Student: Which surface of the sulfur reduction protein DsrE from Nitrospirota does this nanobody cover?

The target is: MKTLFLISSAPDTTEFRTAYRTAREMHADVCLLQSAVYASRGLDDKGLFVMSDDMHLRGIGNEETTATVIDYNRLVDMLTEADKVIGIF

The starting binder is: QVQLQESGGGLVQAGGSLRLSCAASGSSIINDVAGWYRQAPGKQREFVAISKLEIRLYAGSVKGRFTISRDNAKNTVYLQMNSLEPEDTAVYYCNVRSKRGNYWGQGTQVTVSA

A model of the two together, with the target as the first chain:
Amino acid sequence: MKTLFLISSAPDTTEFRTAYRTAREMHADVCLLQSAVYASRGLDDKGLFVMSDDMHLRGIGNEETTATVIDYNRLVDMLTEADKVIGIF
Amino acid sequence: QVQLQESGGGLVQAGGSLRLSCAASGSSIINDVAGWYRQAPGKQREFVAISKLEIRLYAGSVKGRFTISRDNAKNTVYLQMNSLEPEDTAVYYCNVRSKRGNYWGQGTQVTVSA
């Protein structure tokens, strides 16, 4: 079963911390959106994806993260292939 | 095979509203990724909104003004467009993506006048 978490809340919120921990415990993939993209600077985990458009809007360069930087085309592919999608926003 | 028919486009003054519809036939789209894209003259097609089940995502330029929704009984996806601006002028395309394929509508013109 392939599960995808979508996290948009800021990294210093309880919502973010709980969702990210749960995704890690489940070995699920995580896509960071909106304010959550700030976490991409501090995390070095497998299965972590981050939206390029949200990074650009916030002045975060691709070289500042080891997460896989993706666009909406890739996100749609991931949404299509996932068995479950969980949105924490 | 899924066929998509858009409707609801037209001419509207800035500040106005339109609701686009995308009726799907051939199979249910309830579990598919459905969305809206737009292409203005001389520009590349750009993402507007997508939905899958309860998930809704929007481009930054339309967030707060546009709302994507579904009526699963009618196998239809909607885009409610409020507070329209001249920069929203484009052909709007419905898209459905599933394991079986990637389907596009023919497009519907939205023109927003100052």
């Amino acid at each position: 079963m392939k599960t995808l978490f979508l996290i948009s809340s800021a990294p210093d919120t309880t919502e973010f911390r709980t969702a990210y921990r749960t995704a890690r415990e489940m070995h699920a993939d995580v896509c960071l959106l909106q304010s959550a993209v700030y976490a991409s600077r501090g995390l070095d985990d497998k299965g972590l994806f981050v939206m390029s458009d949200d990074m650009h809007l916030r002045g975060i360069g691709n070289e500042e993260t080891t997460a896989t930087v993706i666009d909406y085309n890739r996100l749609v592919d991931m949404l299509t292939e996932a068995d479950k999608v969980i949105g924490i926003f | 095979q899924v066929q998509l028919q858009e409707s609801g486009g037209g001419l509207v003054q800035a500040g106005g509203s339109l609701r686009l519809s995308c009726a799907a036939s051939g199979s249910s789209i309830i579990n598919d990724v459905a969305g809206w894209y737009r292409q203005a003259p001389g520009k590349q097609r750009e993402f507007v909104a997508i939905s899958k089940l309860e998930i809704r995502l929007y481009a930054g330029s339309v967030k707060g003004r546009f709302t994507i929704s579904r009526d699963n009984a009618k196998n239809t996806v909607y885009l409610q467009m409020n507070s329209l601006e001249p920069e929203d002028t484009a052909v709007y395309y419905c898209n459905v993506r599933s394991k079986r394929g990637n389907y596009w509508g023919q497009g519907t013109q939205v023109t927003v006048s100052a």

Tutor: It covers a largely hydrophobic patch: the target's helical Tyr72, Val76, Asp77, Leu79 and Thr80, strand residues Leu6 and Val85, and loop residue Gln34. Numbering is sequential along each chain, with no antibody scheme. All structures and outcomes here are computed, not measured.

Student: The first step mutates the binder with V33I/Y58K/R97G. What happens?

Tutor: Val33 in CDR1 rests on the target's Val76, Leu79 and Thr80, Tyr58 in CDR2 grazes its Tyr72, and Arg97 in CDR3 meets its Val76 and forms a salt bridge with Asp77. The variant badly underperforms the start in silico. It has no reliable modelled placement, so contacts cannot single out a cause.

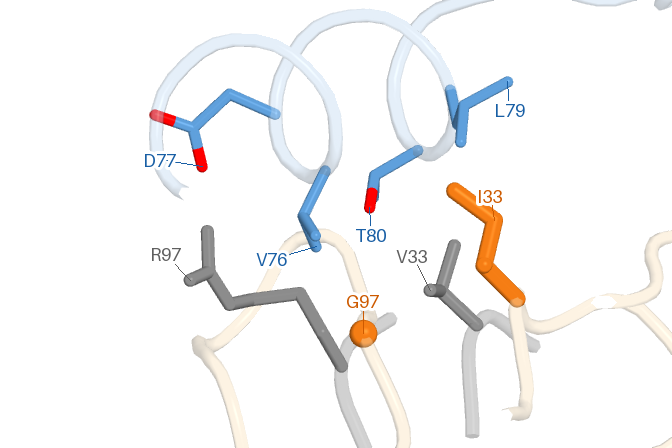
V33I and R97G, with old side chains in gray, new ones in orange, and target Val76, Asp77, Leu79 and Thr80 in blue. Dashes in these pictures mark polar contacts in a single prediction; the text follows the consensus of the predictions, so the two can differ.

Student: What about R97Q alone?

Tutor: This replaces the same arginine beside target Val76 and Asp77. It outperforms the start in silico and becomes the running best. Gln97 still lies against Val76 and hydrogen-bonds to both Asp77 and Thr80. An amide can donate and accept hydrogen bonds, which probably suits this polar pair better than a long, charged side chain.

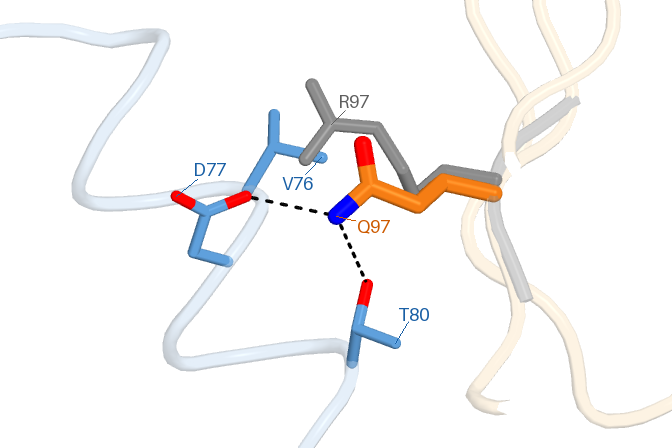
R97Q beside target Val76, Asp77 and Thr80.

Student: With Gln97 carried forward, what does I55T do?

Tutor: Ile55 in CDR2 sits against target Val85 and Phe89. The mutation underperforms the running best in silico. Thr55 holds only Val85, and binder Lys99 loses a salt bridge to target Asp83. A hydroxyl is likely a poor match for this greasy spot.

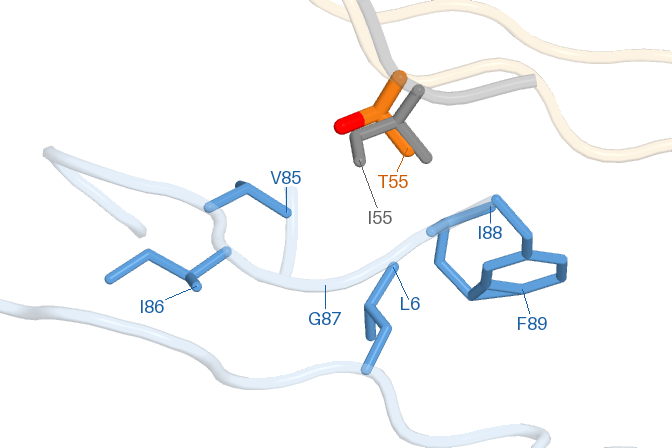
I55T near target Leu6, Val85 and Phe89.

Student: And the same substitution further along CDR2, L57T?

Tutor: Leu57 leans on the target's Leu33 and Phe89. In silico, threonine underperforms here. It merely skims those residues and target Leu6 and Tyr72, suggesting that it is too short and polar to fill the space among them.

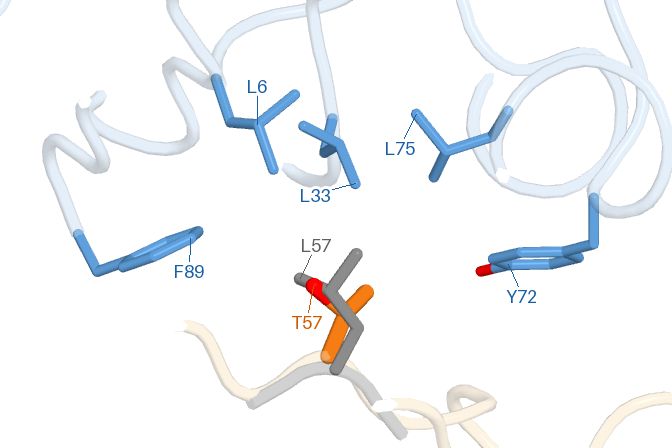
L57T among target Leu6, Leu33, Tyr72 and Phe89.

Student: How does V33Q/Q97K/S98H fare?

Tutor: Val33 covers target Val76 and Leu79, Gln97 bonds to target Asp77 and Thr80, and Ser98 in CDR3 brushes that threonine. The trio underperforms by a wide margin in silico, with no dependable complex predicted. Putting a polar group on a hydrophobic surface could hurt, as could losing the amide at 97, but the effects are not separated.

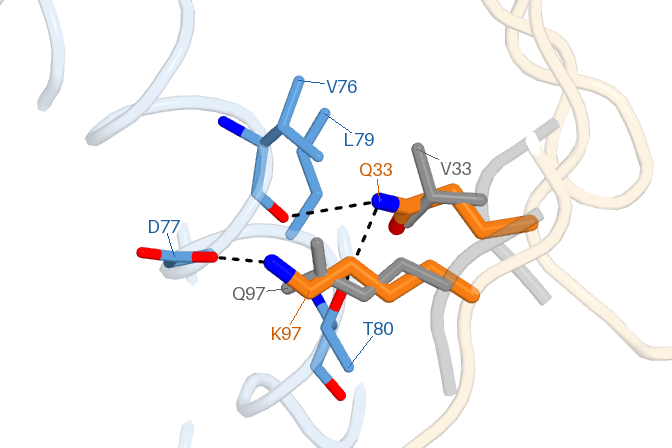
V33Q and Q97K with target Val76, Asp77, Leu79 and Thr80.

Student: What comes of V33I/I55L/Y58F?

Tutor: On the target, Val33 meets Val76 and Leu79, Ile55 meets Val85 and Phe89, and Tyr58 just reaches Tyr72. This step underperforms in silico. Ile33 adds target Thr80, Phe58 stays marginal, and Leu55 shifts to target Leu6 and Leu79. Binder Lys52 loses its hold on Leu79, including a backbone hydrogen bond, so the reshaped side chains may displace it.

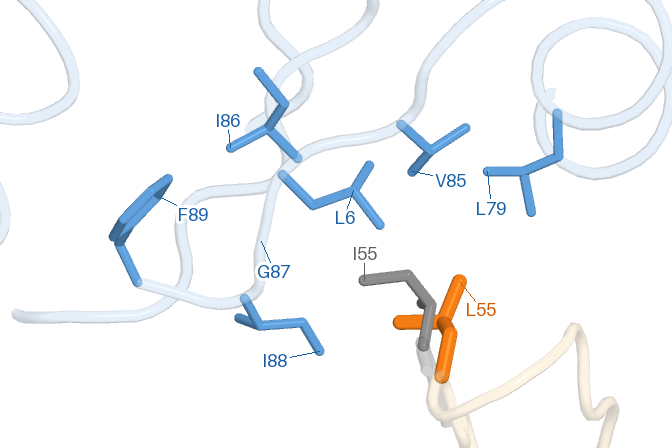
I55L near target Leu6, Leu79, Val85 and Phe89.

Student: And L57G/Y58W/K99R?

Tutor: Leu57 contacts target Leu33 and Phe89, Tyr58 grazes target Tyr72, and Lys99 in CDR3 lies on target Glu81 while pairing with Asp83. The result underperforms heavily in silico. Arg99 keeps the salt bridge and bonds to Glu81's backbone, but Gly57 and Trp58 hardly reach Phe89. Losing leucine's bulk is a plausible cause, consistent with L57T, though it is not isolated.

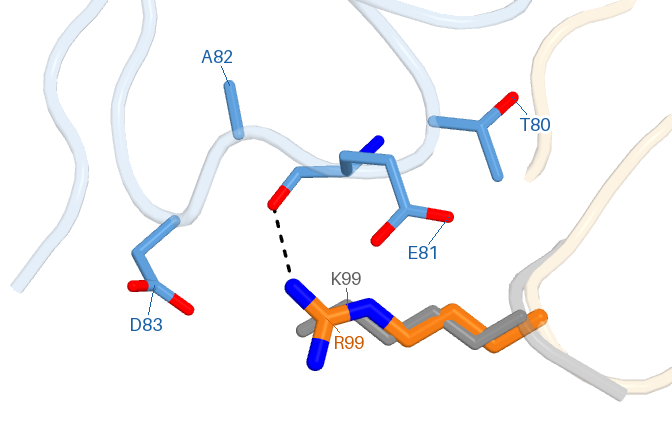
K99R beside target Glu81 and Asp83.

Student: What does L57F/S98G/K99G give?

Tutor: It replaces Leu57 on target Leu33 and Phe89, Ser98 near target Thr80, and Lys99 at target Glu81 and Asp83. In silico it greatly underperforms. Phe57 adds target Gln34 and Tyr72, but the lysine's contacts vanish and binder Gln97 loses its bond to Thr80. Adjacent glycines may loosen CDR3, masking whatever the ring contributes.

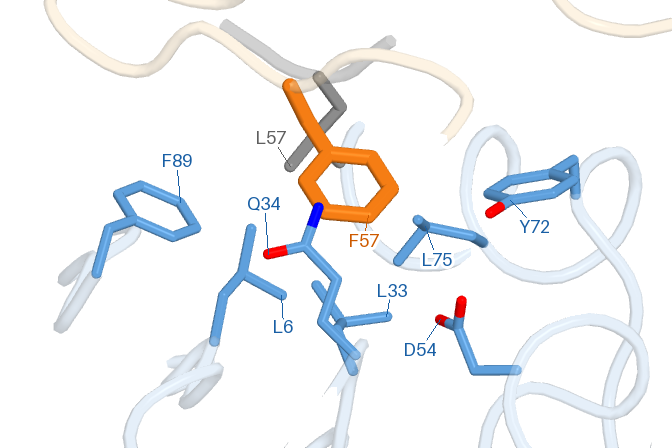
L57F among target Leu33, Gln34, Tyr72 and Phe89.

Student: What about S98R by itself?

Tutor: Ser98 makes only glancing contact with target Thr80. The variant is about level with the running best in silico and is not kept. Arg98 is just as peripheral, which probably explains the indifference.

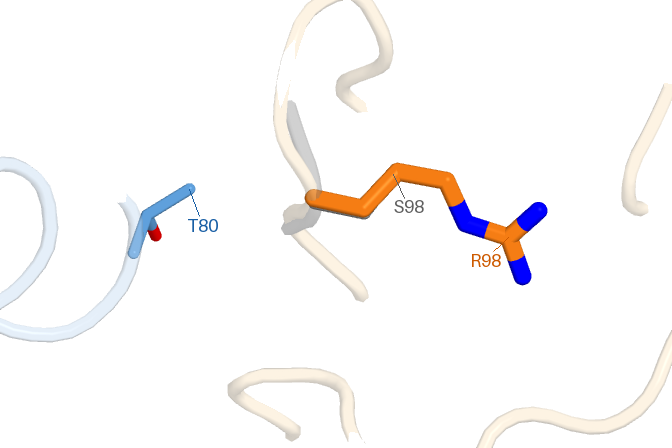
S98R next to target Thr80.

Student: How does K52Y/Q97S/S98H compare?

Tutor: Lys52 in CDR2 hydrogen-bonds to the target backbone at Leu79 and Ala82 and lies against Leu79 and Val85. Gln97 bonds to target Asp77 and Thr80, with Ser98 alongside. The combination underperforms in silico. Tyr52 retains the packing without the bonds, and Ser97 and His98 scarcely reach the helix. Missing hydrogen bonds at 52, 97 or both are the likely cost.

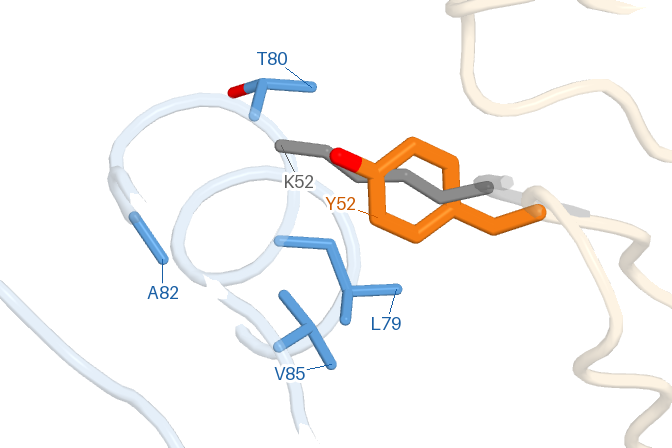
K52Y with target Leu79, Ala82 and Val85.

Student: And K52R/I55V/Y58N?

Tutor: Lys52 holds that same backbone, Ile55 covers target Val85 and Phe89, and Tyr58 skims target Tyr72. Together the mutations underperform in silico. Arg52 keeps the backbone bonds, Val55 keeps both partners and Asn58 stays marginal. Framework Lys63 loses its hydrogen bond to target Gln34, but otherwise the contacts explain little.

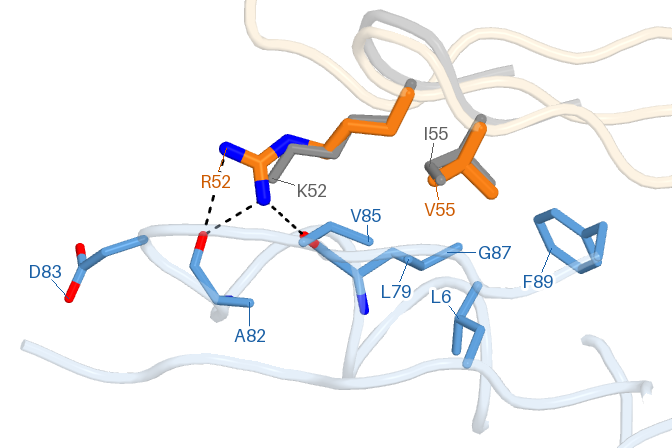
K52R and I55V with target Leu79, Ala82, Val85 and Phe89.

Student: What happens with I50F/K52N/S98R?

Tutor: Ile50 in CDR2 rests on target Val76, Lys52 bonds to target Leu79 and Ala82, and Ser98 brushes target Thr80. This one underperforms severely in silico. Phe50 spreads over target Leu75, Val76 and Leu79, while Asn52 loses the backbone bonds. Since S98R alone is neutral, suspicion falls on the short asparagine or the bulky ring.

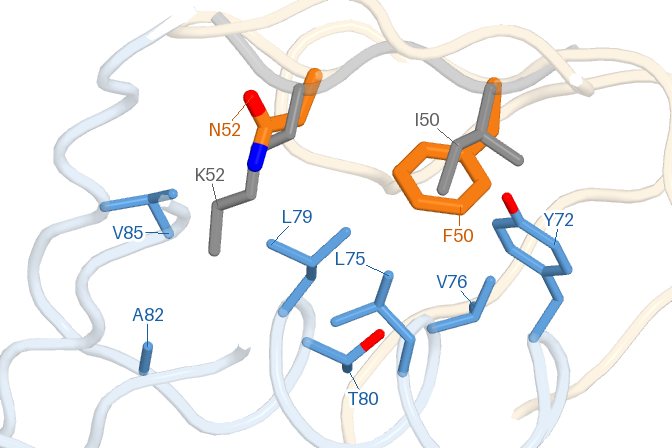
I50F and K52N near target Leu75, Val76, Leu79 and Val85.

Student: What does I55F do?

Tutor: Ile55 spans target Val85 and Phe89. Phenylalanine underperforms it in silico. The ring keeps Phe89 but moves onto target Leu6 and Leu79, and binder Lys52 stops packing against Leu79 and Val85. As with Leu55, the side chain seems to intrude on the lysine's space.

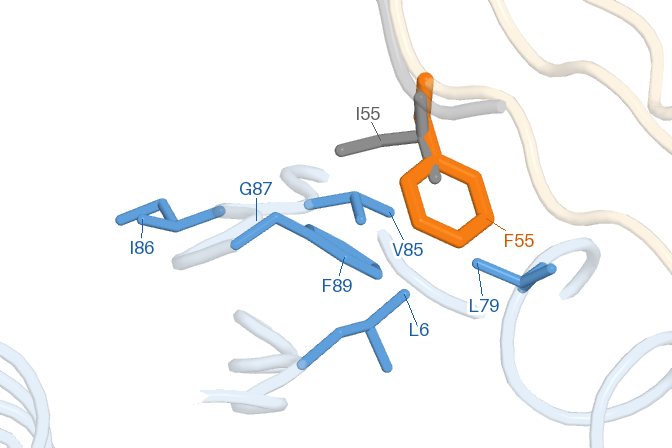
I55F among target Leu6, Leu79, Val85 and Phe89.

Student: And V33I on its own?

Tutor: Binder Val33 sits on target Val76 and Leu79. In silico, the mutation underperforms. Ile33 gains target Thr80, but Gln97 no longer packs there, and binder Ile55 and Leu57 come off target Phe89. One extra carbon may be enough to shift how the binder sits.

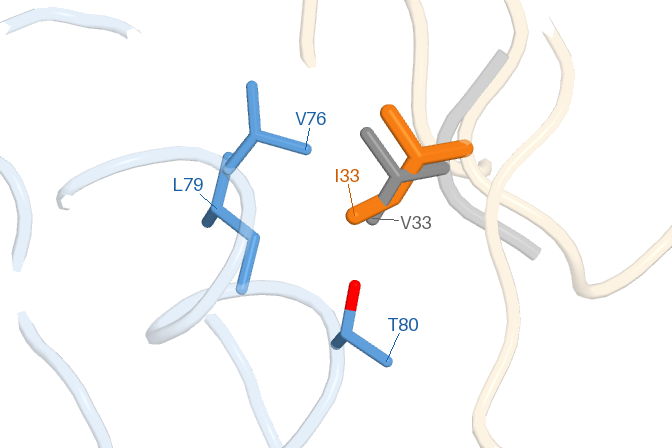
V33I against target Val76, Leu79 and Thr80.

Student: How about L53Q/I55V/R56Q?

Tutor: In CDR2, Leu53 and Arg56 have no lasting contact with the target, while Ile55 touches its Val85 and Phe89. This step outperforms the running best in silico, and all three mutations are carried forward. Gln53 hydrogen-bonds to the target backbone at Asp83 and Val85 and lies against Lys84. Val55 keeps isoleucine's partners, and Gln56 grazes Phe89. The new bonds are a plausible source of the gain, but no variant isolates them.

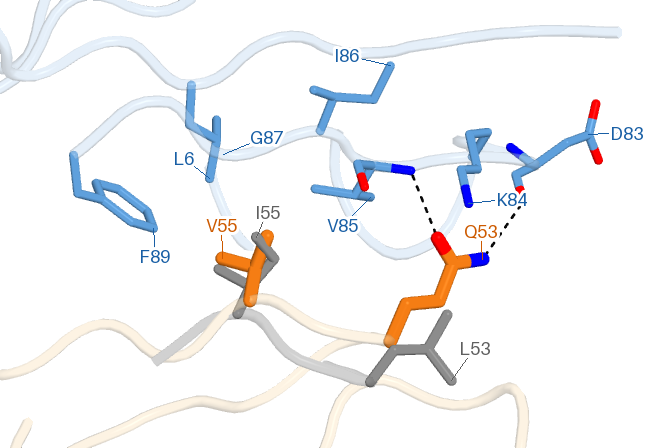
I55V and L53Q with target Asp83, Lys84, Val85 and Phe89.

Student: From there, what does D32S/L57F/Y58H do?

Tutor: Asp32 in CDR1 has no stable partner, Leu57 now contacts target Leu6, Leu33 and Phe89, and Tyr58 skims target Tyr72. The variant outperforms in silico and takes over as the running best. Phe57 reaches across target Leu33, Gln34, Tyr72 and Phe89, His58 makes a backbone hydrogen bond with Gln34, and Ser32 stays free. The ring may fill this space better, which would implicate the glycines in its earlier appearance, but the credit belongs to the whole set.

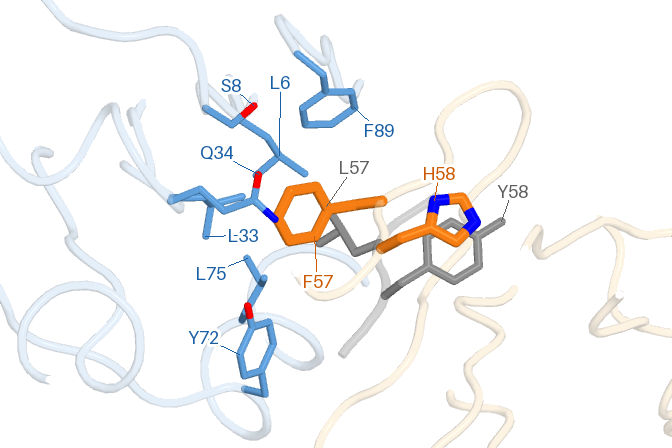
L57F and Y58H with target Leu33, Gln34, Tyr72 and Phe89.

Student: What if Q97R restores the original residue?

Tutor: Gln97 lies on target Val76 and bonds to Asp77 and Thr80. The reversal underperforms sharply in silico. Arg97 recovers the Asp77 salt bridge but lacks the Thr80 bond, again suggesting that engaging both residues matters more than pairing charges.

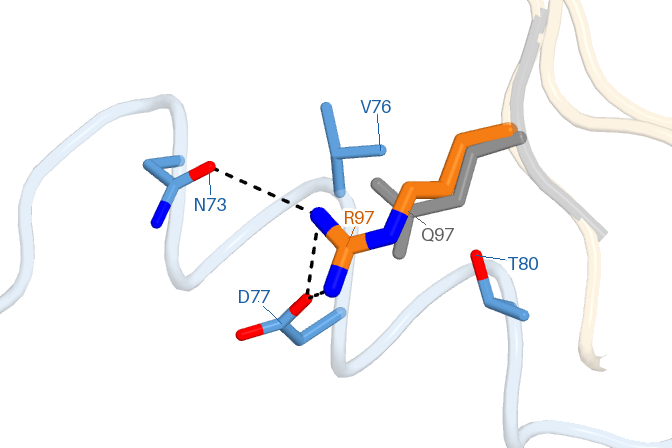
Q97R beside target Val76, Asp77 and Thr80.

Student: And I50H/V55M/Q56L?

Tutor: Ile50 now touches target Leu79, Val55 covers target Val85 and Phe89, and Gln56 brushes Phe89. In silico, the set underperforms by a large margin. His50 moves to target Val76, Met55 keeps valine's partners, and Leu56 makes no persistent contact. Hydrogen bonds from Lys52 to target Ala82 and from His58 to target Gln34 disappear, so added bulk at 50 or 55 may push CDR2 out of place.

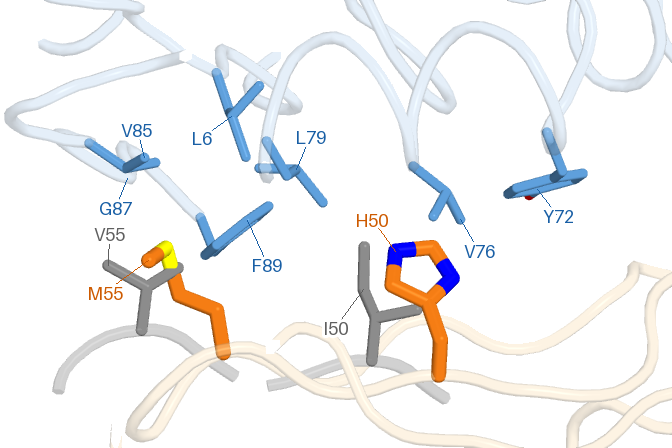
V55M and I50H near target Val76, Leu79, Val85 and Phe89.

Student: What does I50G do?

Tutor: It removes the side chain resting on target Leu79. The design roughly matches the running best in silico, and Ile50 stays. Gly50 has no regular partner, while binder Phe57 trades target Leu33, Gln34 and Phe89 for Leu6 and Leu75. Either the isoleucine contributes little or its neighbours compensate.

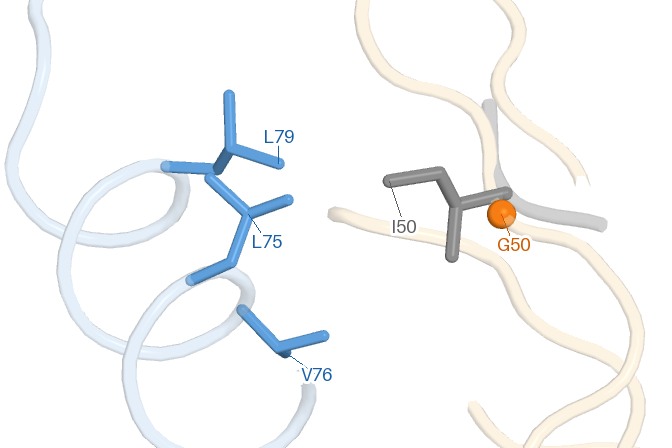
I50G near target Leu75, Val76 and Leu79.

Student: Which design is best overall?

Tutor: The one carrying D32S/L53Q/I55V/R56Q/L57F/Y58H/Q97 in place of the starting residues, with Gln97 coming from R97Q. It far outperforms the start in silico, and its interface is predicted with confidence.

Its sequence is: QVQLQESGGGLVQAGGSLRLSCAASGSSIINSVAGWYRQAPGKQREFVAISKQEVQFHAGSVKGRFTISRDNAKNTVYLQMNSLEPEDTAVYYCNVQSKRGNYWGQGTQVTVSA

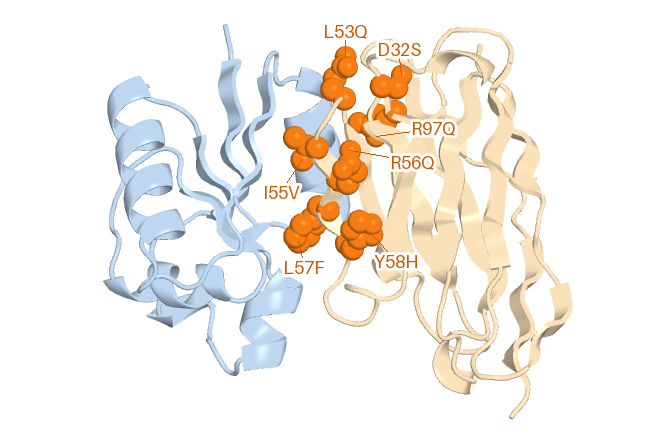
The whole final complex, with the target in pale blue, the binder in pale orange, and side chains that differ from the start as orange spheres.

Student: So what does this target want from a binder?

Tutor: The predictions favor closely fitted hydrophobic contacts bordered by hydrogen bonds. At the target helix, that means a compact Val33 on Val76, Leu79 and Thr80 and, most clearly, Gln97 bonding to Asp77 and Thr80. Framework Phe47 covers target Tyr72, though it is never varied.

In CDR2 they favor Lys52 reaching the target backbone at Leu79 and Ala82, valine or isoleucine at 55 against target Val85 and Phe89, and a large hydrophobic residue at 57. Gln53 and His58 arrive only in groups, so their individual value is uncertain, and Gln53 is not among the final design's main contacts. Binder position 98 tolerates arginine, and 50 tolerates glycine.

The predictions disfavor binder Arg97, Ile33, Phe55, and threonine at 55 or 57. Combined mutations also argue, less firmly, against rings at 50, replacing Lys52, and glycines at 98 and 99, where Lys99 meets target Glu81.